Researcher: The target is a transcriptional regulator of the AlpA family from Sutterellaceae, possibly a single domain of it. The binder is an antibody Fv, with residues numbered straight along each chain.
Target sequence: MLKEKMMSNERISGVQAVRLIPAKTVARILNINVRTVWKFMQNKPNFPQPLKRFPRYTRWNEADILNWRDTPQI
Starting design, VH and VL: VH: QVQLVQSGAEVKKPGSSVKVSCKASGYTITDHSLHWVRQAPGQGLEWIGYIEALVGRTEYNQKFKDKATITADESTNTAYMELSSLRSEDTAVYYCARGFSVLAYWGQGTLVTVSS VL: DIQMTQSPSTLSASVGDRVTITCSASSSISSVHWYQQKPGKAPKLLIYTTSKLQSGVPARFSGSGSGTEFTLTISSLQPDDFATYYCHQGRYGPSTFGQGTKVEVK

Predicted starting complex, target first:
């Protein structure tokens, strides 16, 4: 919740940092319902998969989601 | 293969309404966002709004908020746009297009002519 | 809202010419997309995310830019390239298009 605002601080550093985002943020970026995010994760070919280093939490690389949004999808 | 096929041209009188359809094939409309774009004669492209069809979530260009209503029917894989209270300046070709940010697939366009 | 302004509005050119079309955004954006449109036809995606060539688009088309300034370049104009070109941003607020650039026979 409050920790997710650290994203803006990392932008100032000038070094590209991996920003990890929850499903609600993925939904907001794609302008879809969060239920659709889970459907895409499970069923949509080439949808970015969450990182596996957090087994109790589901997180995506924000850059992957932004790139997927801006790429023509089959 | 992905196709968007729109309904045919319409000639309407001022004050009436029109409903344009966009039938998708080669994919399920709940898997992508679908947009409507208009082009008045001799003019450029103007974004109207979009629908995310799984839950019917829409967003509109403020200019068209009270003019256009975008819907979808998952059972027929078809999106619709209704234009209300038609005026002569609503004369345009209306396109549906698929994408989240970039619009890679377009319908063929539907000419709506509003004249007395 | 992001306004997209193309320059020039009309461009007269001959086959073989290098053609450059510019697109200026009213504030900084990450990328633009470029479309080609011929009379009576729907727009066709050429370039996405500023510089990436859509499948089936000839290599003479290229795109570049960042911030507020973006360009579409046709390295050697062909007869099939006489058309109207639009830049587009779909990420920041309402989706917006440039007003178009018509490339016509000199």
């Amino acid at each position: 919740m409050l920790k997710e605002k650290m994203m803006s601080n990392e932008r100032i550093s000038g070094v590209q940092a991996v920003r990890l985002i929850p499903a609600k943020t993925v939904a907001r970026i794609l302008n879809i319902n969060v239920r659709t995010v889970w459907k895409f994760m499970q069923n949509k070919p080439n949808f970015p998969q969450p990182l596996k280093r957090f087994p109790r939490y589901t997180r995506w690389n924000e850059a992957d989601i932004l790139n997927w949004r801006d790429t023509p999808q089959i | 293969q992905v196709q968007l096929v729109q309904s045919g041209a319409e000639v309407k009188k001022p004050g009436s309404s029109v409903k344009v359809s966009c039938k998708a094939s080669g994919y399920t409309i709940t898997d992508h966002s679908l947009h409507w774009v208009r082009q008045a004669p001799g003019q450029g492209l103007e974004w109207i709004g979009y629908i995310e069809a799984l839950v019917g979530r829409t967003e509109y260009n403020q200019k068209f908020k009270d003019k256009a209503t975008i819907t979808a029917d998952e059972s027929t894989n078809t999106a619709y746009m209704e234009l209300s209270s038609l005026r002569s300046e609503d004369t345009a070709v209306y396109y549906c297009a698929r994408g989240f940010s970039v619009l890679a697939y377009w319908g063929q366009g539907t000419l709506v002519t509003v004249s007395s | 809202d992001i306004q997209m302004t193309q320059s020039p509005s009309t461009l007269s050119a001959s086959v073989g010419d290098r053609v450059t079309i510019t697109c200026s955004a009213s504030s900084s954006i990450s990328s633009v997309h470029w479309y080609q449109q011929k009379p009576g036809k729907a727009p066709k995606l050429l370039i996405y995310t500023t510089s990436k060539l859509q499948s089936g688009v000839p290599a003479r088309f290229s795109g570049s830019g960042s911030g507020t300034e973006f360009t579409l370049t046709i390295s050697s104009l062909q007869p099939d390239d006489f058309a109207t070109y639009y830049c587009h941003q779909g990420r920041y607020g309402p989706s917006t298009f440039g007003q178009g650039t018509k490339v016509e026979v000199k």
Nobody has measured binding here: every structure and every outcome we discuss is computed by a structure prediction model. The starting design is the reference until a mutant is predicted to beat it. Take VH Leu54Asp first, in CDR-H2. Can that mutant out-bind the reference?

Modeller: No, the prediction is a tie, so the reference stays as it is. VH Leu54 packs against target Thr36. The aspartate instead forms a salt bridge with target Arg35. Elsewhere, VL Arg91 gains a salt bridge with target Asp70, while VL Lys52 loses its hydrogen bond to target Asn67. Probably the new charge pairing roughly pays for the greasy contact given up.

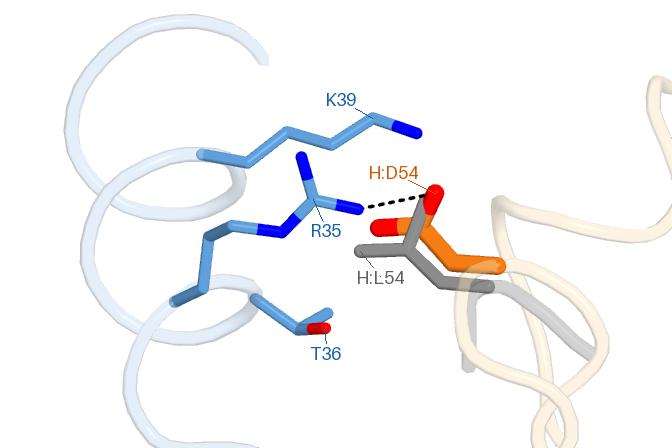
VH Leu54Asp near target Arg35, Thr36 and Lys39, with the old side chain in gray, the new one in orange and the target's residues in blue. Dashes in these pictures mark polar contacts in a single prediction; the discussion ignores those that don't recur across predictions.

Researcher: Next, VL Gln54Tyr, in CDR-L2. If this mutant were made, would it lose grip on the target?

Modeller: No, its predicted grip is tighter, and the replacement is carried forward. VL Gln54 makes only marginal contact with target Pro72, whereas the tyrosine packs against it. An aromatic ring generally suits a proline better than a polar amide does, which may be the reason. VH Glu52 also picks up packing against target Thr36, so the new ring isn't the only change.

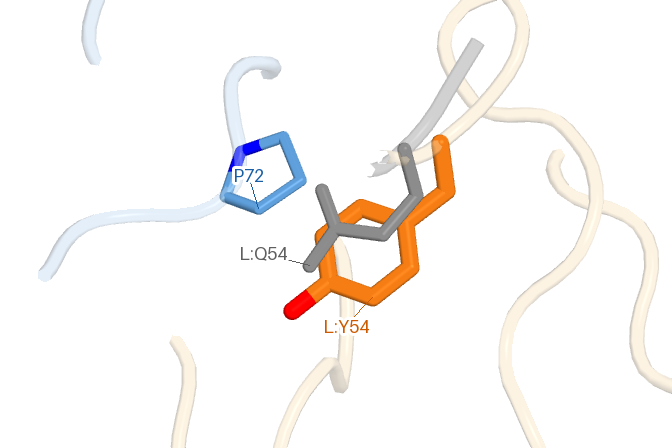
VL Gln54Tyr beside target Pro72.

Researcher: On that new reference, VH Asp31Ser in CDR-H1. Does the mutant bind more tightly or more loosely?

Modeller: Far more loosely, by prediction, so Asp31 stays. In the reference, the backbone of VH Asp31 hydrogen-bonds to target Lys44. With serine, the model finds no pose it trusts, so there are no new contacts to read. Serine has a backbone too, so that bond alone doesn't explain the drop. The likelier loss is the negative charge beside a basic lysine.

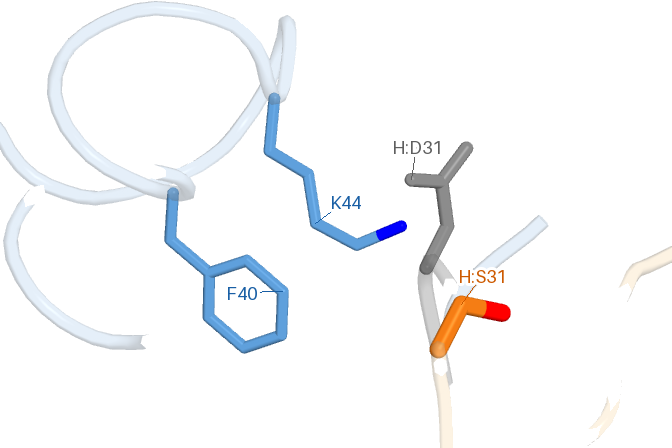
VH Asp31Ser near target Phe40 and Lys44.

Researcher: Now VL Arg91Ser, in CDR-L3. Does it sacrifice binding strength?

Modeller: No, predicted strength improves, and the serine joins the reference. VL Arg91 packs on target Arg69, which puts two positive charges close together. The serine hydrogen-bonds to both target Arg69 and target Asp70. Relief from that repulsion plausibly helps, and it seems to outweigh the packing that VL Leu45 loses on target Pro72.

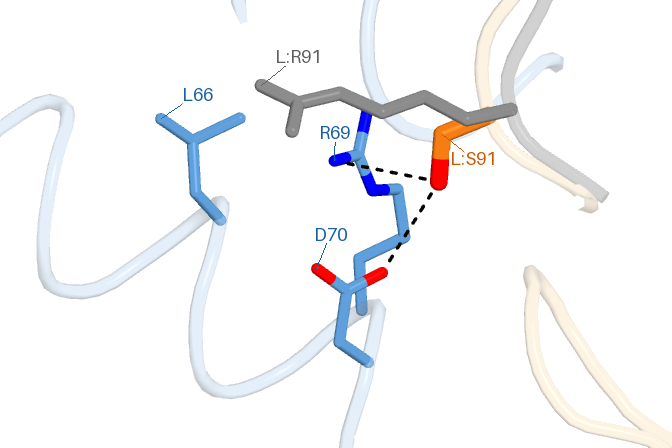
VL Arg91Ser near target Leu66, Arg69 and Asp70.

Researcher: I only have budget for mutants that improve binding. Does VH Glu52Gln, in CDR-H2, qualify?

Modeller: It doesn't; predicted binding goes down, and Glu52 is kept. The glutamate packs on target Ile32, Asn33 and Thr36, and its side chain hydrogen-bonds to Thr36 and to the backbone of Asn33. The glutamine shifts to target Asn31 and Ile32, bonding to the backbone of Asn31. VH Ser33, Phe100 and Ser101 gain contacts, but VH Asp31 loses its bond to target Lys44, VH His32 its packing on Gln73, and VH Tyr50 its bond to the Asn31 backbone. The two side chains are close in size, so the missing negative charge is the likely culprit.

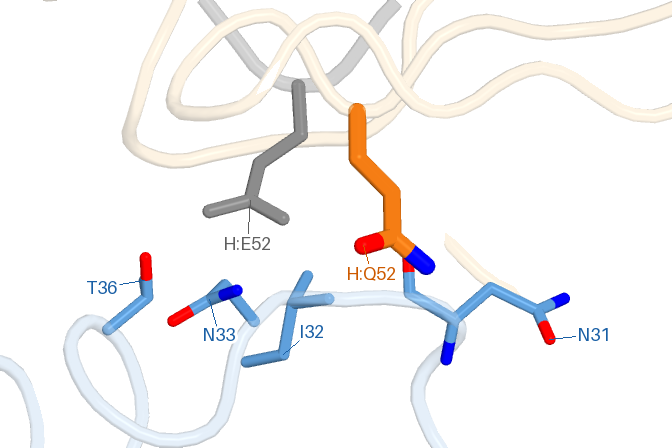
VH Glu52Gln near target Asn31, Ile32, Asn33 and Thr36.

Researcher: How does VH Tyr50His, also in CDR-H2, compare with the reference in its affinity for the target?

Modeller: It is predicted to match the reference closely, so nothing changes. VH Tyr50 packs on target Asn31 and hydrogen-bonds to its backbone; the smaller histidine hardly reaches it. VH Arg57 and Glu59 each gain a hydrogen bond to the same asparagine, which may make up for what the tyrosine gave.

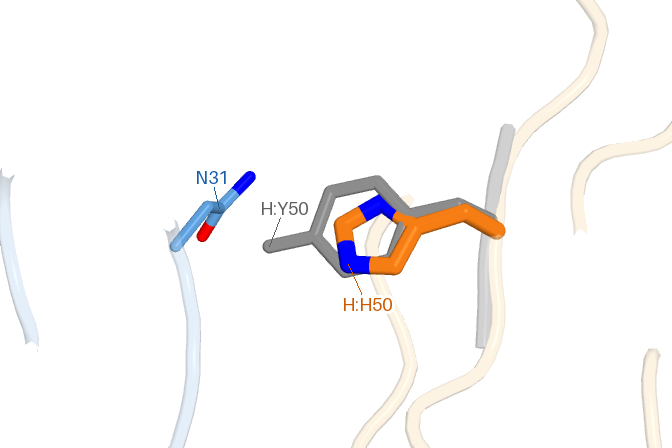
VH Tyr50His beside target Asn31.

Researcher: On to CDR-H3. Can the VH Val102Asp mutant out-bind the reference?

Modeller: No, it falls far short in the predictions, and the valine stays. VH Val102 packs on target Thr71 and Pro72. With aspartate the model can't settle on a reliable pose. A charged group is a poor substitute for a greasy one against proline, and that probably accounts for the loss.

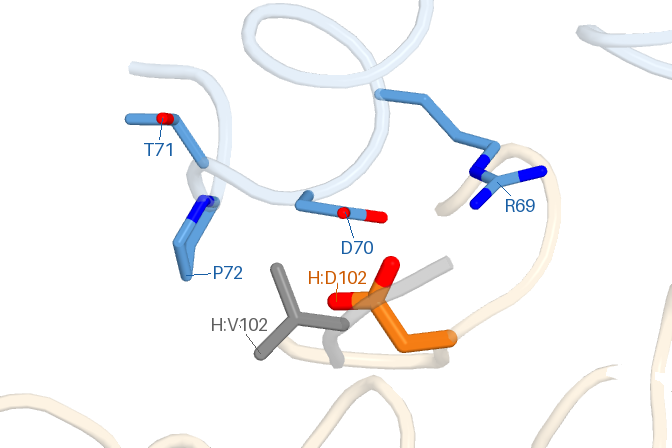
VH Val102Asp near target Arg69, Asp70, Thr71 and Pro72.

Researcher: One residue back, VH Ser101Asp. Would this mutant lose its grip?

Modeller: Yes, the predicted grip loosens badly, and the reference keeps its serine. VH Ser101 pairs backbone to backbone with target Arg69, packs on Arg69 and Asp70, and hydrogen-bonds to Asp70. The aspartate leaves no dependable pose. Placing a second negative charge near target Asp70 is the probable problem, even with Arg69 close by.

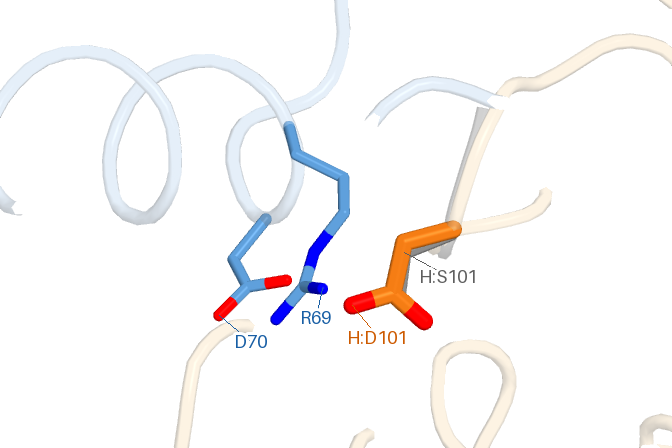
VH Ser101Asp near target Arg69 and Asp70.

Researcher: Back to the light chain, with VL Thr49Tyr in CDR-L2. Tighter or looser than the reference?

Modeller: Much looser, according to the model, so Thr49 remains. Its side chain hydrogen-bonds to the backbone of target Asp70. The tyrosine gives no pose worth trusting. It is far bulkier than threonine, and crowding at a close contact is a reasonable guess at the cause.

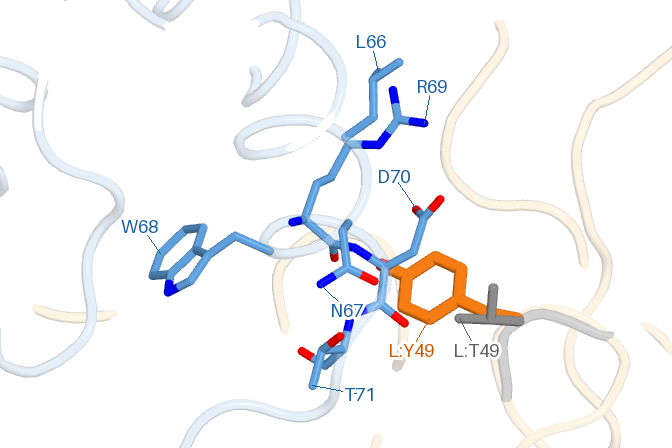
VL Thr49Tyr laid onto the earlier design's pose, near target Leu66, Asn67, Trp68, Arg69, Asp70 and Thr71.

Researcher: Does VH His32Leu, in CDR-H1, sacrifice binding strength?

Modeller: Yes, a great deal of it, by prediction; the histidine is kept. VH His32 hydrogen-bonds to target Lys44 and packs on Gln73. Leucine keeps the packing but can't make the hydrogen bond, which probably matters here. The surroundings shift as well: VH Asp31 loses its bond to target Lys44, VH Glu52 loses its packing on Thr36, and VH Arg98 moves from the backbone of Gln73 to that of Ile74, ending up near the like-charged Lys44. A new bond from VH Ser101 to the backbone of Arg69 doesn't rescue it.

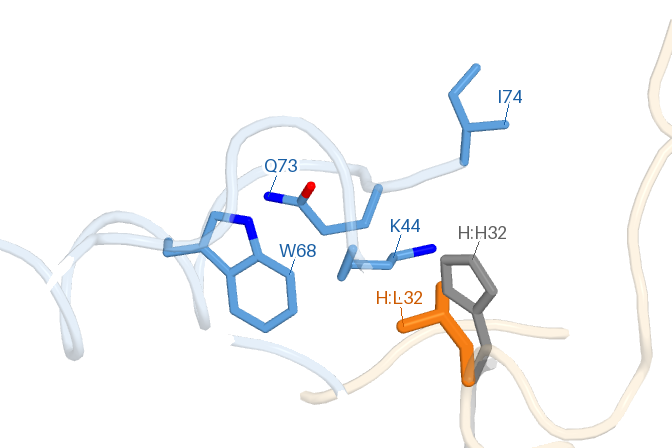
VH His32Leu near target Lys44, Trp68, Gln73 and Ile74.

Researcher: With the same budget rule, does VH Glu52Lys qualify?

Modeller: It doesn't; predicted binding drops sharply, and Glu52 stays again. The glutamate's packing and hydrogen bonds around target Asn33 and Thr36 have no readable replacement, because the lysine mutant has no confident placement. This replacement reverses the charge on a side of the target that carries Arg35, Lys39 and Lys44, so repulsion is a fair inference.

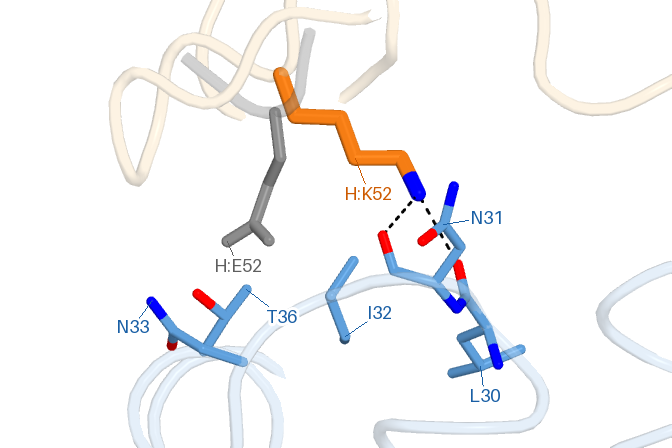
VH Glu52Lys near target Leu30, Asn31, Ile32, Asn33 and Thr36.

Researcher: The reference now has serine at VL 91. How does VL Ser91His compare with it?

Modeller: It is predicted to fall short, so the serine stays. VL Ser91 hydrogen-bonds to target Arg69 and Asp70; the histidine only packs on Arg69. VL Leu45 regains its packing on target Pro72, yet the mutant still ranks lower. Losing both polar contacts is the likely reason.

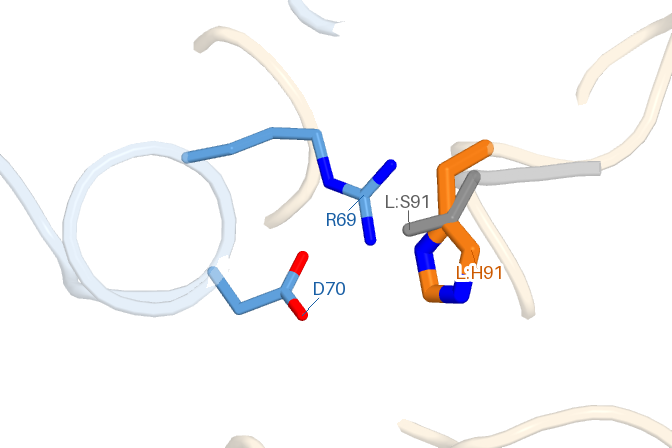
VL Ser91His near target Arg69 and Asp70.

Researcher: Can VH Arg98Met, in CDR-H3, out-bind the reference?

Modeller: No, the model puts it far behind, and Arg98 is retained. The arginine side chain hydrogen-bonds to the backbone of target Gln73. Methionine has no group suited to that bond and only grazes the residue, which likely explains the fall.

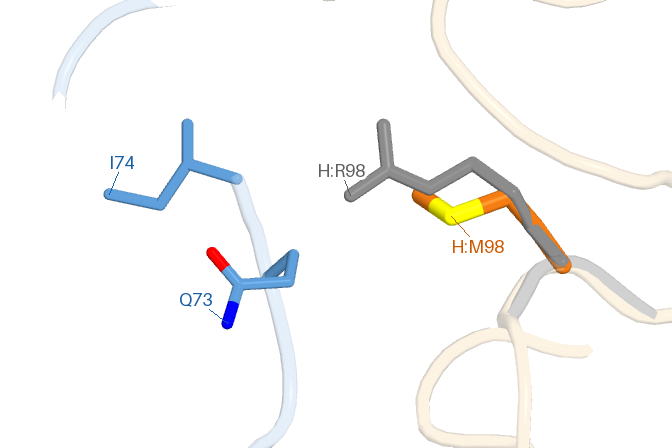
VH Arg98Met near target Gln73 and Ile74.

Researcher: VH 52 once more, this time Glu52Asn. Would that mutant lose grip?

Modeller: Yes, its grip is predicted to loosen greatly, so the glutamate holds its place. Asparagine is both neutral and shorter, and the model offers no trustworthy pose for it. Glutamine, neutral but full length, also ranks lower, so missing charge probably contributes; the shorter reach may add to it.

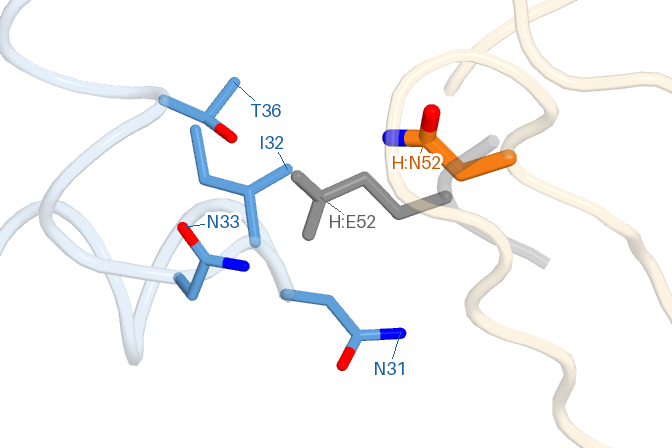
VH Glu52Asn near target Asn31, Ile32, Asn33 and Thr36.

Researcher: Then VH Arg57Tyr, at the far end of CDR-H2. More tightly or more loosely?

Modeller: More tightly than the reference, by prediction, and the tyrosine is carried forward. The contacts don't readily explain why. VH Arg57 hydrogen-bonds to the backbone of target Asn31, while the tyrosine has no steady contact with the target at all. Around it, VH Asp31 gains packing on target Pro45 and VH Glu52 on Phe40. VH His32 swaps its hydrogen bond from Lys44 to Gln73, and VH Tyr50 lets go of Asn31.

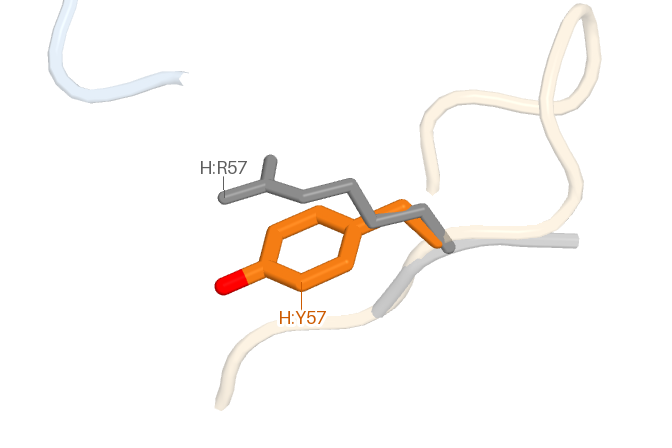
VH Arg57Tyr, with the old binder laid onto the new pose and no target residue close enough to be drawn.

Researcher: The reference has changed since VH Ser101Asp was last tried. Does that replacement sacrifice binding strength now?

Modeller: Yes, heavily, in the predictions, and Ser101 stays. In this reference its side chain hydrogen-bonds to the backbone of target Arg69 and packs on that residue. The aspartate again yields no reliable pose. The same explanation fits: negative charge is unwelcome near target Asp70.

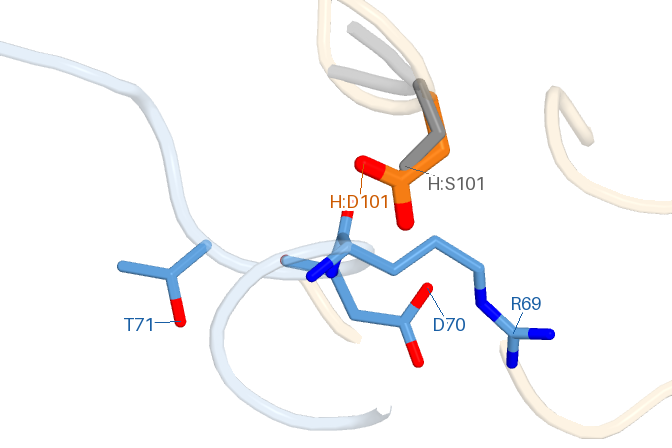
VH Ser101Asp laid onto the earlier design's pose, near target Arg69, Asp70 and Thr71.

Researcher: Which design stands as the overall best?

Modeller: The reference carrying VL Gln54Tyr + VL Arg91Ser + VH Arg57Tyr. It is predicted to bind far better than the starting design, though confidence in its modelled interface is only moderate.
Final design, VH and VL: VH: QVQLVQSGAEVKKPGSSVKVSCKASGYTITDHSLHWVRQAPGQGLEWIGYIEALVGYTEYNQKFKDKATITADESTNTAYMELSSLRSEDTAVYYCARGFSVLAYWGQGTLVTVSS VL: DIQMTQSPSTLSASVGDRVTITCSASSSISSVHWYQQKPGKAPKLLIYTTSKLYSGVPARFSGSGSGTEFTLTISSLQPDDFATYYCHQGSYGPSTFGQGTKVEVK

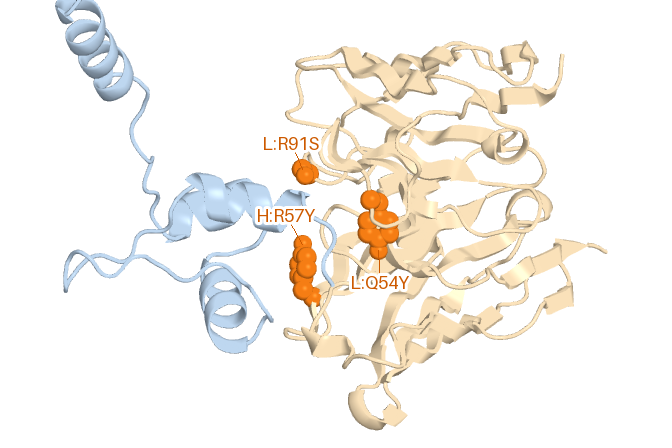
The whole final complex, with the target in pale blue, the binder in pale orange and the side chains that differ from the start as orange spheres.

Researcher: What does this target want from a binder?

Modeller: The predictions favor matching each patch of the target with its own chemistry. Near target Lys39 and Lys44, they favor negative charge: keep VH Asp31 and VH Glu52, since serine at 31 and glutamine, asparagine or lysine at 52 all rank lower. In the final model, Glu52 forms a salt bridge with Lys44.

Along target Arg69 to Pro72, they favor small polar side chains at VH Ser101, VL Thr49 and VL Ser91. Avoid aspartate at VH 101, tyrosine at VL 49, and arginine or histidine at VL 91. Around Pro72, they favor greasy or aromatic surface: valine at VH 102, not aspartate, and tyrosine at VL 54.

At target Gln73, they favor side chains that can hydrogen-bond: VH His32 over leucine, VH Arg98 over methionine.

VH 50 and VH 54 look more forgiving, as histidine and aspartate there roughly tied, though each was tried only in an earlier reference. Tyrosine at VH 57 is favored over arginine, but treat that as an observation without a clear mechanism.